# Fitting a helical minibinder to an Enterococcus PRD domain

How do you bind a surface that is partly greasy and partly charged? The site on this PRD domain-containing protein from Enterococcus mixes leucine, methionine and tyrosine with arginines, histidines and glutamates. A binder has to shield the nonpolar parts from water without burying polar groups that have no partner.

The target sequence: MHLTLMMTKIIQDVIGIIESELAITFKKDSFNYSRFITHLRHLIQRQVRDQQIFSDNSELYSTVRLQYPKVAACVDKIDAYFEKEYHWKYSDEEKLYLIMHINRVCAEN

The starting minibinder, 84 residues long: SKAREERIEQLVEFIADVLIDMGTPQALKYAKRFKEAYAKAGGKYGELEELTEEVLEDLEKIPQTKQVIFLKILLKMLLGRVKQ

Predicted structure:
């Protein structure tokens, strides 16, 4: 399968999870949406290319989860999707950045 | 590394956005200082480190709202990256 087609499918699935879990509709022409999609592409590419970032921010990750529990629950479902469909594992740091990006986009709504 | 540079850039952007959203004159000055310090850094992040520590200290002196706590987390993450 072409990486472009796989990437498009994964992005659509993740967008669906976020819109469902957080009861939002992305403004797909917004600057923050475009930045989120760019980050999501990099996140996927790191798994496909086996170039994962190994940094431990577990304490900060735990703190962010307590402050933004709805977004954290959403990221847990995205993490489960990646693990179930592709057997990908993401570090606490990667998930922390995902929480921050989703929170930034949600602040527009 | 390239990944480190990407993380630092992302954190500076997030921090500046939160500061601009806070909108106080001091917050707007800090946002400008973060952007300028990153633009001038050339891989040497001593100024970003000092600025980050300065803002963290100032944030301890105000009410710990959800926005302040979020900003502190971003600043701590940036601090960890610039000390590497």
């Amino acid at each position: 399968m072409h990486l472009t087609l796989m990437m498009t499918k994964i992005i659509q699935d993740v967008i669906g999870i976020i819109e469902s879990e957080l009861a939002i509709t992305f403004k797909k022409d917004s600057f923050n949406y475009s930045r989120f999609i760019t980050h999501l592409r990099h996140l996927i590419q790191r798994q496909v290319r086996d170039q994962q970032i190994f940094s431990d921010n577990s304490e900060l990750y735990s703190t962010v989860r307590l402050q933004y529990p709805k977004v954290a629950a959403c990221v847990d479902k995205i993490d489960a999707y990646f693990e179930k469909e592709y057997h990908w594992k993401y570090s606490d740091e990667e998930k922390l950045y995902l929480i921050m990006h989703i929170n930034r986009v949600c602040a527009e709504n | 590394s390239k990944a480190r540079e990407e993380r630092i850039e992302q954190l500076v952007e997030f921090i500046a956005d939160v500061l601009i959203d806070m909108g106080t004159p001091q917050a707007l000055k800090y946002a400008k200082r973060f952007k300028e310090a990153y633009a001038k850094a050339g891989g040497k992040y001593g100024e970003l480190e000092e600025l980050t520590e300065e803002v963290l200290e100032d944030l301890e002196k105000i009410p710990q709202t959800k926005q302040v706590i979020f900003l502190k987390i971003l600043l701590k993450m940036l601090l960890g990256r610039v000390k590497q």

Every structure and outcome here is computed, and none has been checked by experiment. The starting design has no reliably predicted binding position. Each variant is built on the best design so far and compared with it.

1. What does D17H do in the binder's first helix? With no reliable pose, D17 has no partner to assign. The substitution is predicted to be harmful and is dropped. The variant cannot be placed reliably either, so contacts offer no explanation.

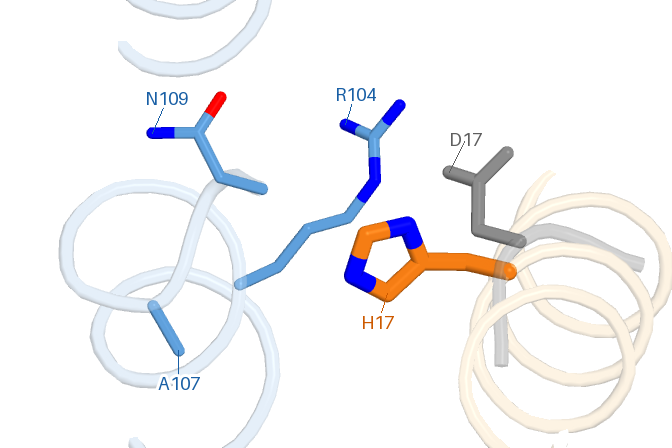
D17H near target R104, A107 and N109, with the old side chain in gray, the new one in orange and target residues in blue. These views use one predicted model apiece and draw its polar contacts as dashes; the text goes by what most predictions agree on, which may be fewer bonds.

2. How does the binder fare with L28I+K66Q, in its second and fourth helices? Neither original residue has an assignable contact. The modelled interface improves greatly, and both substitutions are carried forward. The binder now takes a definite position, yet its I28 makes no consistent contact and its Q66 only grazes target Y68. These contacts do not explain the gain, and neither substitution can be credited alone.

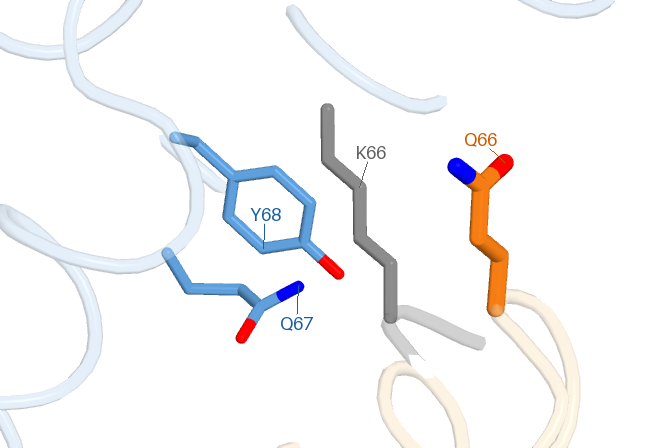
K66Q beside target Q67 and Y68.

3. What happens with R81N, where the binder's arginine hydrogen-bonds to the backbone of target F54? This variant is predicted to bind better and becomes the best design so far. N81 hydrogen-bonds to target E93, while binder M77 gains a backbone hydrogen bond to target N57 and contact with L60 and M100. Binder Q10 loses its bond to target H42, and binder F70 leaves target Y68. The shorter side chain may let the fourth helix settle closer.

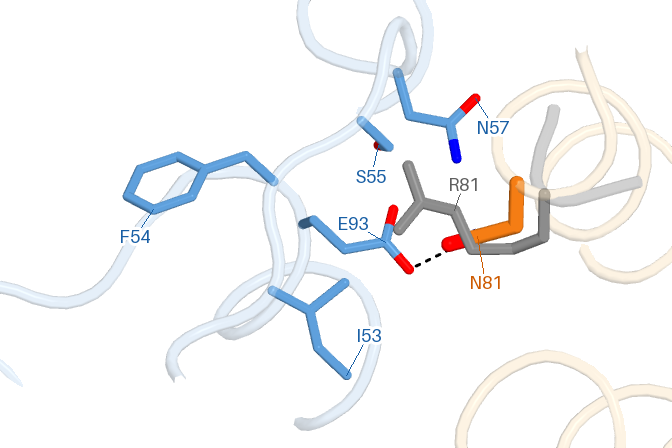
R81N among target I53, F54, S55, N57 and E93.

4. Binder L74 rests against target M100, so what follows from L74V? The modelled interface deteriorates, and leucine stays. V74 hardly reaches the methionine. Valine is just as nonpolar in character but a carbon shorter, which probably leaves a gap.

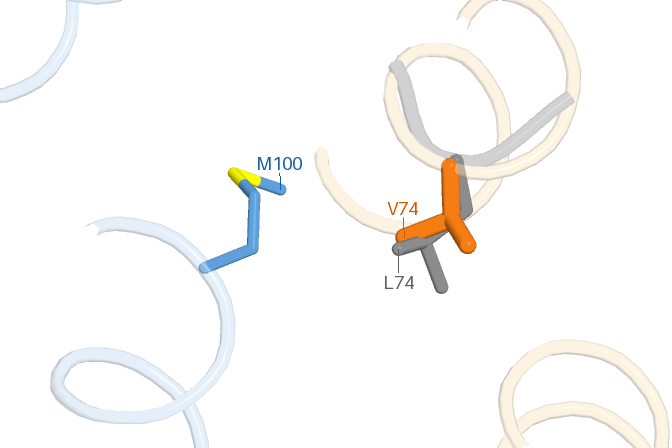
L74V next to target M100.

5. What about A3D, at a binder alanine that lies against target I53? The variant is predicted to bind much worse and is set aside. D3 finds no lasting partner, and the whole binder shifts. Binder R7 loses its contact with target I53 and its salt bridge to E93, although binder Q10 and E13 pick up target H101 and R104, respectively. A carboxylate is costly to strip of water beside an isoleucine, which may drive the move.

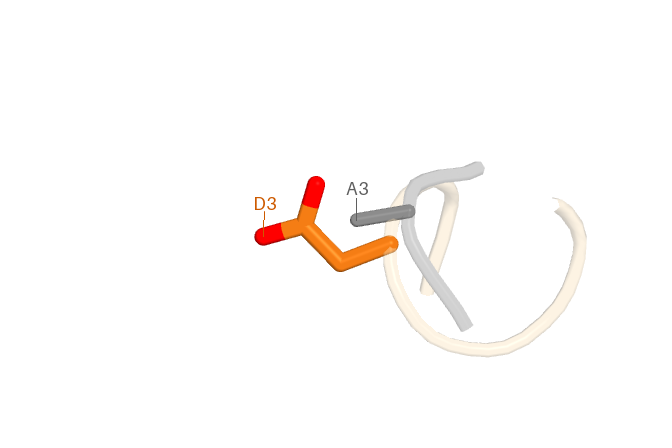
A3D, with the old binder laid onto the new pose and no target residue near enough to draw.

6. What is the effect of F14V+K76M? Binder F14 sits against target M100, H101 and R104, and binder K76 leans on target L60. The modelled interface deteriorates sharply, so neither substitution is kept. V14 only brushes target H39 and H101. M76 still meets L60, but binder M77 loses that contact. Removal of the broad aromatic ring is the likelier cause, though the pair is not tested separately.

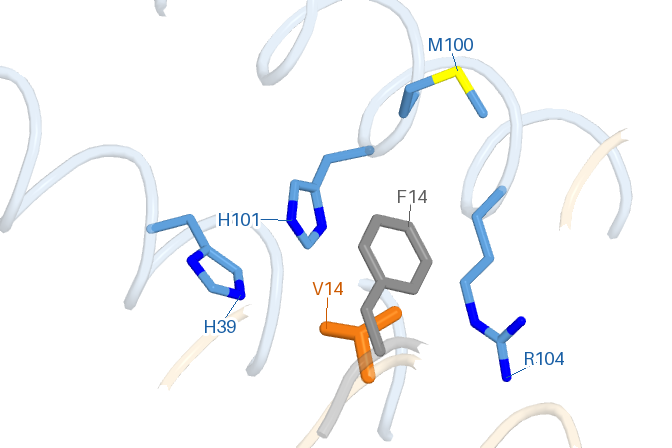
F14V with target H39, M100, H101 and R104.

7. Binder I73 nestles among target V64, Y68 and M100: how does I73F fare there? It is predicted to be very harmful, and isoleucine is retained. The variant no longer has a dependable binding position. A rigid phenyl ring is probably too bulky for the space that the branched isoleucine fills.

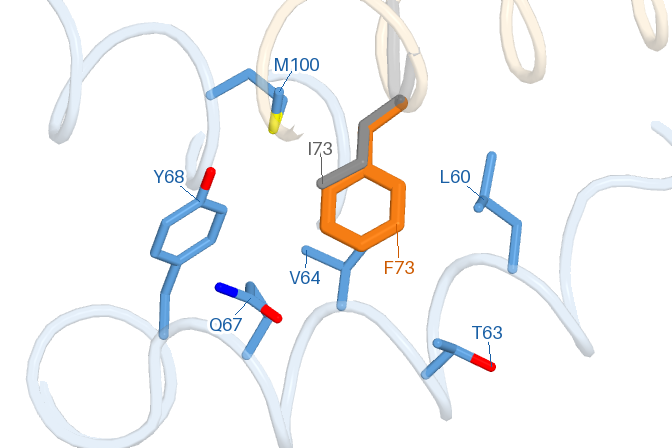
I73F, laid onto the earlier design's pose, among target L60, T63, V64, Q67, Y68 and M100.

8. What does L74A make of the binder leucine's contact with target M100? The variant is predicted to bind worse and is dropped. Alanine makes only a glancing contact with the methionine. Binder Q10 gains a hydrogen bond to target H42 and binder F70 meets target R104, but these apparently do not compensate. As with valine, the likely problem is reach.

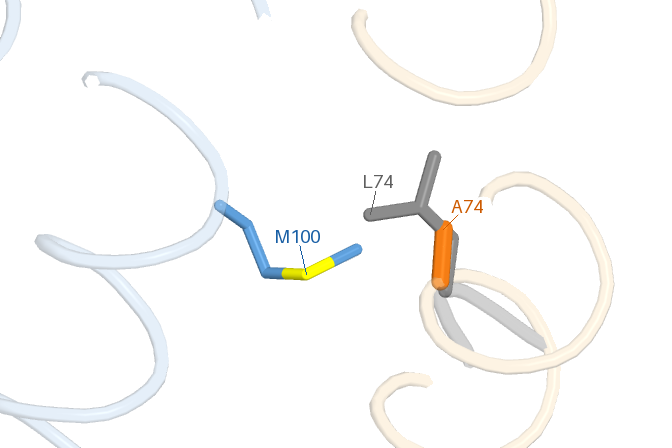
L74A opposite target M100.

9. Binder D17 now forms a salt bridge with target R35, so does D17E matter? The substitution is predicted to be harmless but brings no gain, and aspartate stays. E17 bridges to both R35 and R104 on the target. The charge is preserved, and the extra pairing may be worth little for a flexible side chain near water.

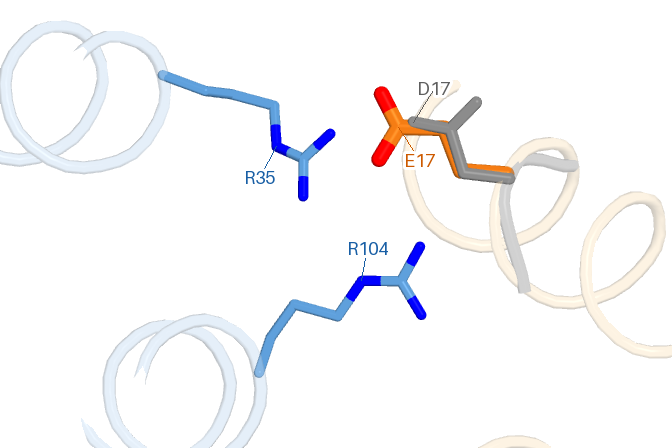
D17E with target R35 and R104.

10. What comes of D21Q, at a binder aspartate that makes a salt bridge with target R104? The modelled interface deteriorates badly, and the variant is discarded. The binder can no longer be placed with any certainty. Glutamine can hydrogen-bond but has no charge, so attraction to this basic patch of the target probably helps hold the binder in position.

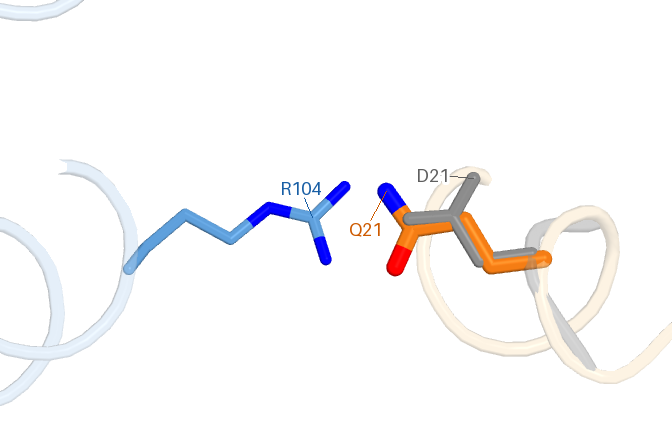
D21Q, laid onto the earlier design's pose, near target R104.

11. Binder G80 just skims the target loop at S55, D56 and N57, so what does G80Q change? The variant is predicted to bind far worse, and glycine stays. Q80 hydrogen-bonds to target N57, and binder E13 pairs with target R35. However, binder R7 loses its salt bridge to target E94, and binder Q10 comes away from target Y97. Making room for a side chain here may lever the first helix out of place.

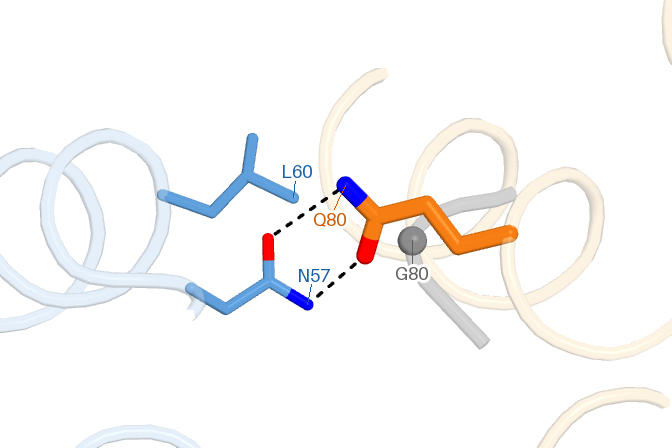
G80Q beside target N57 and L60.

12. How does A3V affect the binder alanine's contact with target I53? The modelled interface is essentially unchanged, so alanine is retained. V3 touches both Q51 and I53 on the target, and binder F70 gains contact with target R104. The position seems to accept a larger uncharged group without rewarding it.

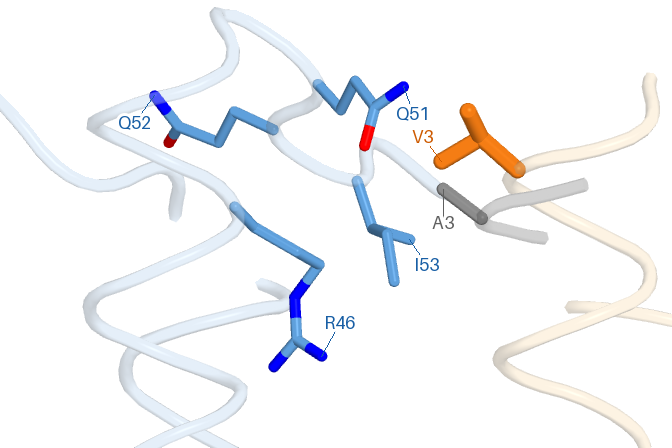
A3V near target R46, Q51, Q52 and I53.

13. And L74F, at the binder leucine lying on target M100? It is predicted to be strongly harmful and is not kept. F74 still contacts M100, but other binder residues lose their hold: F14 on target M100, I73 on target Y68 and Q10 on target Y97, with Q10 bonding to H42 instead. The ring probably crowds its neighbours. With valine and alanine falling short, leucine looks like the closest fit.

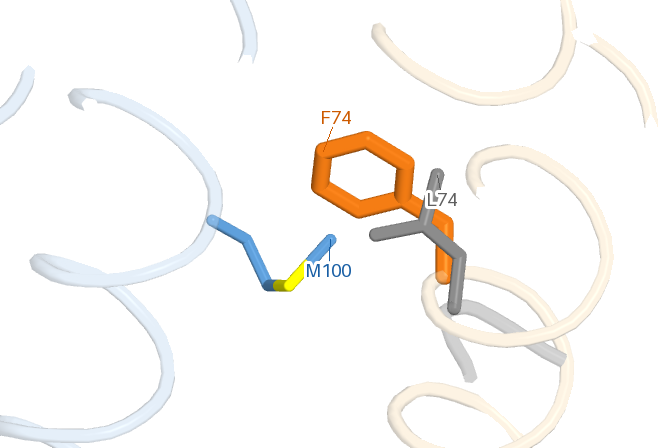
L74F against target M100.

14. What does R7Y do in a mixed environment? Binder R7 lies against target I53 and Y97 and forms salt bridges with E93 and E94, but it also sits near the positive R46. The modelled interface improves, making this the best design so far. Y7 contacts target R46, I53, E93 and Y97 and hydrogen-bonds to E93. Binder Q10 now touches target H42 and bonds to R46, and binder A3 meets target Q51, although binder M77 leaves target M100. Tyrosine probably removes the repulsion while offering both a flat face and a polar tip.

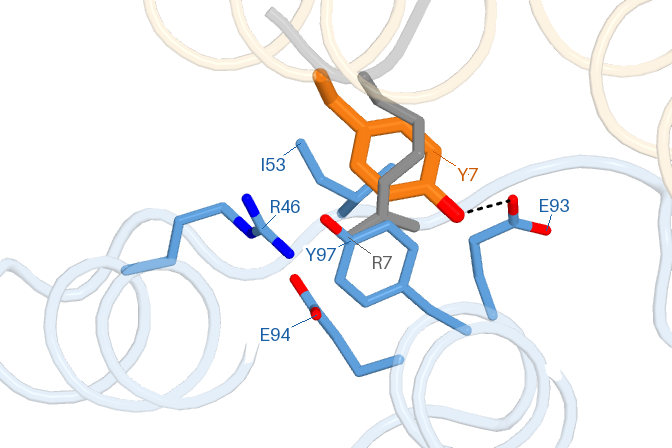
R7Y among target R46, I53, E93, E94 and Y97.

15. Binder A3 now touches target Q51, so how does A3W compare? The variant is predicted to bind about as well, and alanine stays. W3 spreads over target R46, R49 and Q51. Near the end of the helix there seems to be ample room, and covering these polar side chains may earn little.

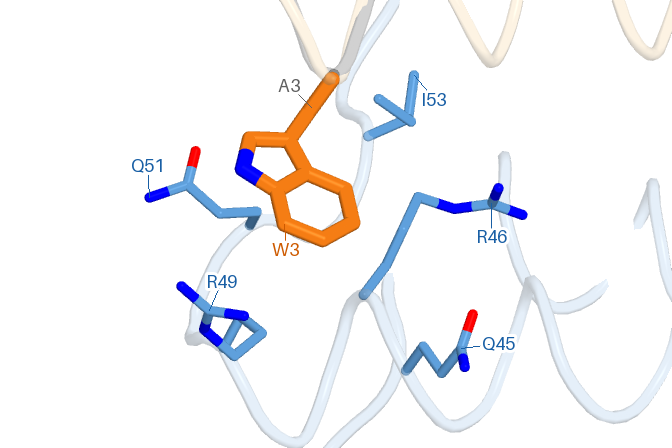
A3W with target Q45, R46, R49, Q51 and I53.

16. What happens with Y7Q, given that the binder's tyrosine contacts target R46, I53, E93 and Y97? The variant is predicted to bind worse, so tyrosine remains. Q7 keeps I53 and Y97 but loses R46 and the hydrogen bond to E93. Binder Q10 trades its bonds to target R46 and Y97 for one to H42, and contacts gained by binder D17 and M77 do not offset the losses. Being neutral is apparently not enough here: the ring and hydroxyl seem to contribute too.

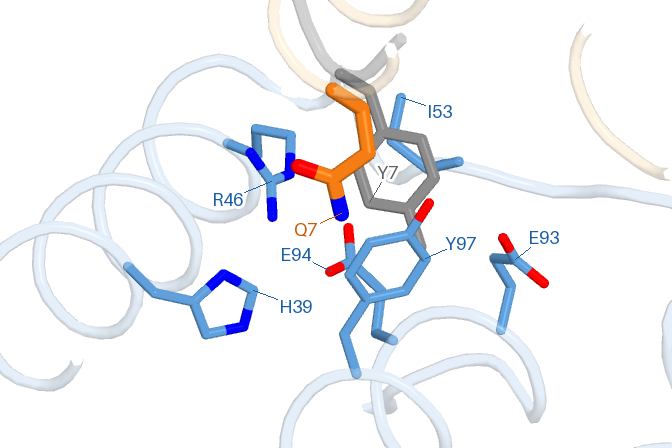
Y7Q with target H39, R46, I53, E93, E94 and Y97.

17. In the current pose binder D21 lies near the like charge of target E108, so what does D21E do? The modelled interface holds steady, and aspartate is kept. E21 forms salt bridges with target R35 and R104 but is still close to E108. Set beside the glutamine result, this suggests that negative charge matters more here than length.

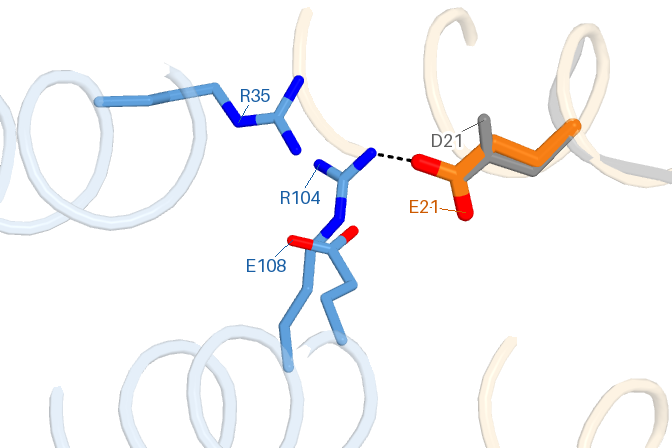
D21E near target R35, R104 and E108.

18. How does A3D+M77D turn out? Binder A3 touches target Q51, while binder M77 lies against target L96 and Y97 and hydrogen-bonds to N57 through its backbone. The pair is predicted to be very harmful and is dropped. No reliable pose remains. Aspartate at position 77 would put a charge against nonpolar surface, but A3D was already damaging in an earlier design, so the share due to M77D is unknown.

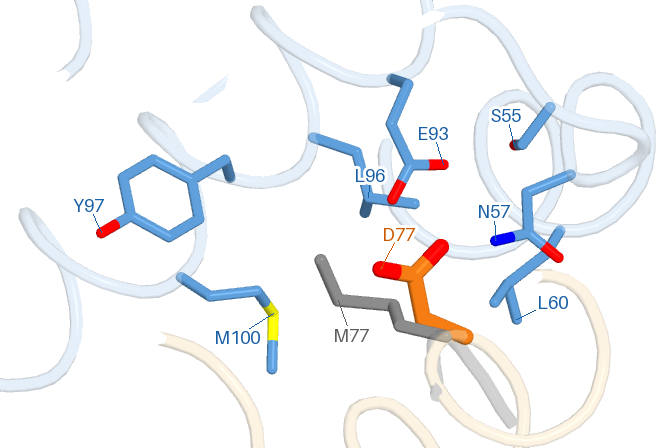
M77D, laid onto the earlier design's pose, among target S55, N57, L60, E93, L96, Y97 and M100.

The best design overall carries R7Y+L28I+K66Q+R81N. It has a confidently modelled interface and is predicted to bind far better than the start.

Its sequence: SKAREEYIEQLVEFIADVLIDMGTPQAIKYAKRFKEAYAKAGGKYGELEELTEEVLEDLEKIPQTQQVIFLKILLKMLLGNVKQ

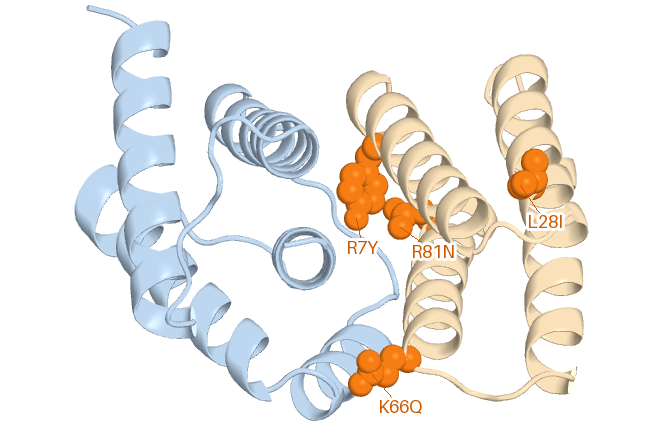
The final complex, with the target in pale blue, the binder in pale orange and side chains that differ from the start as orange spheres.

So what does this target want? The predictions favor a closely fitted nonpolar core supplied by the binder's first and fourth helices. Binder F14, F70, I73 and L74 gather around target M100, while binder L11 and M77 cover target Y97. Size matters here: position 74 prefers leucine to the smaller and larger residues tried, and position 73 prefers isoleucine to phenylalanine. Keeping F14 and M77 is prudent, though each was changed only as part of a pair.

Around that core, the predictions favor tyrosine at binder position 7 and asparagine at 81, both hydrogen-bonding to target E93, with binder Q10 bonding to target R46 and Y97. Acidic residues at binder positions 17 and 21 suit the target's basic patch around R35 and R104, and aspartate and glutamate do about equally well. I28 and Q66 are worth keeping together, although their benefit is unexplained.

The changes to avoid are an aspartate at binder position 3, which otherwise tolerates uncharged residues from alanine to tryptophan, loss of the negative charge at 21, and a bulky replacement for G80 beside the target loop. Throughout, an added contact appears to help only when the rest of the interface stays well seated.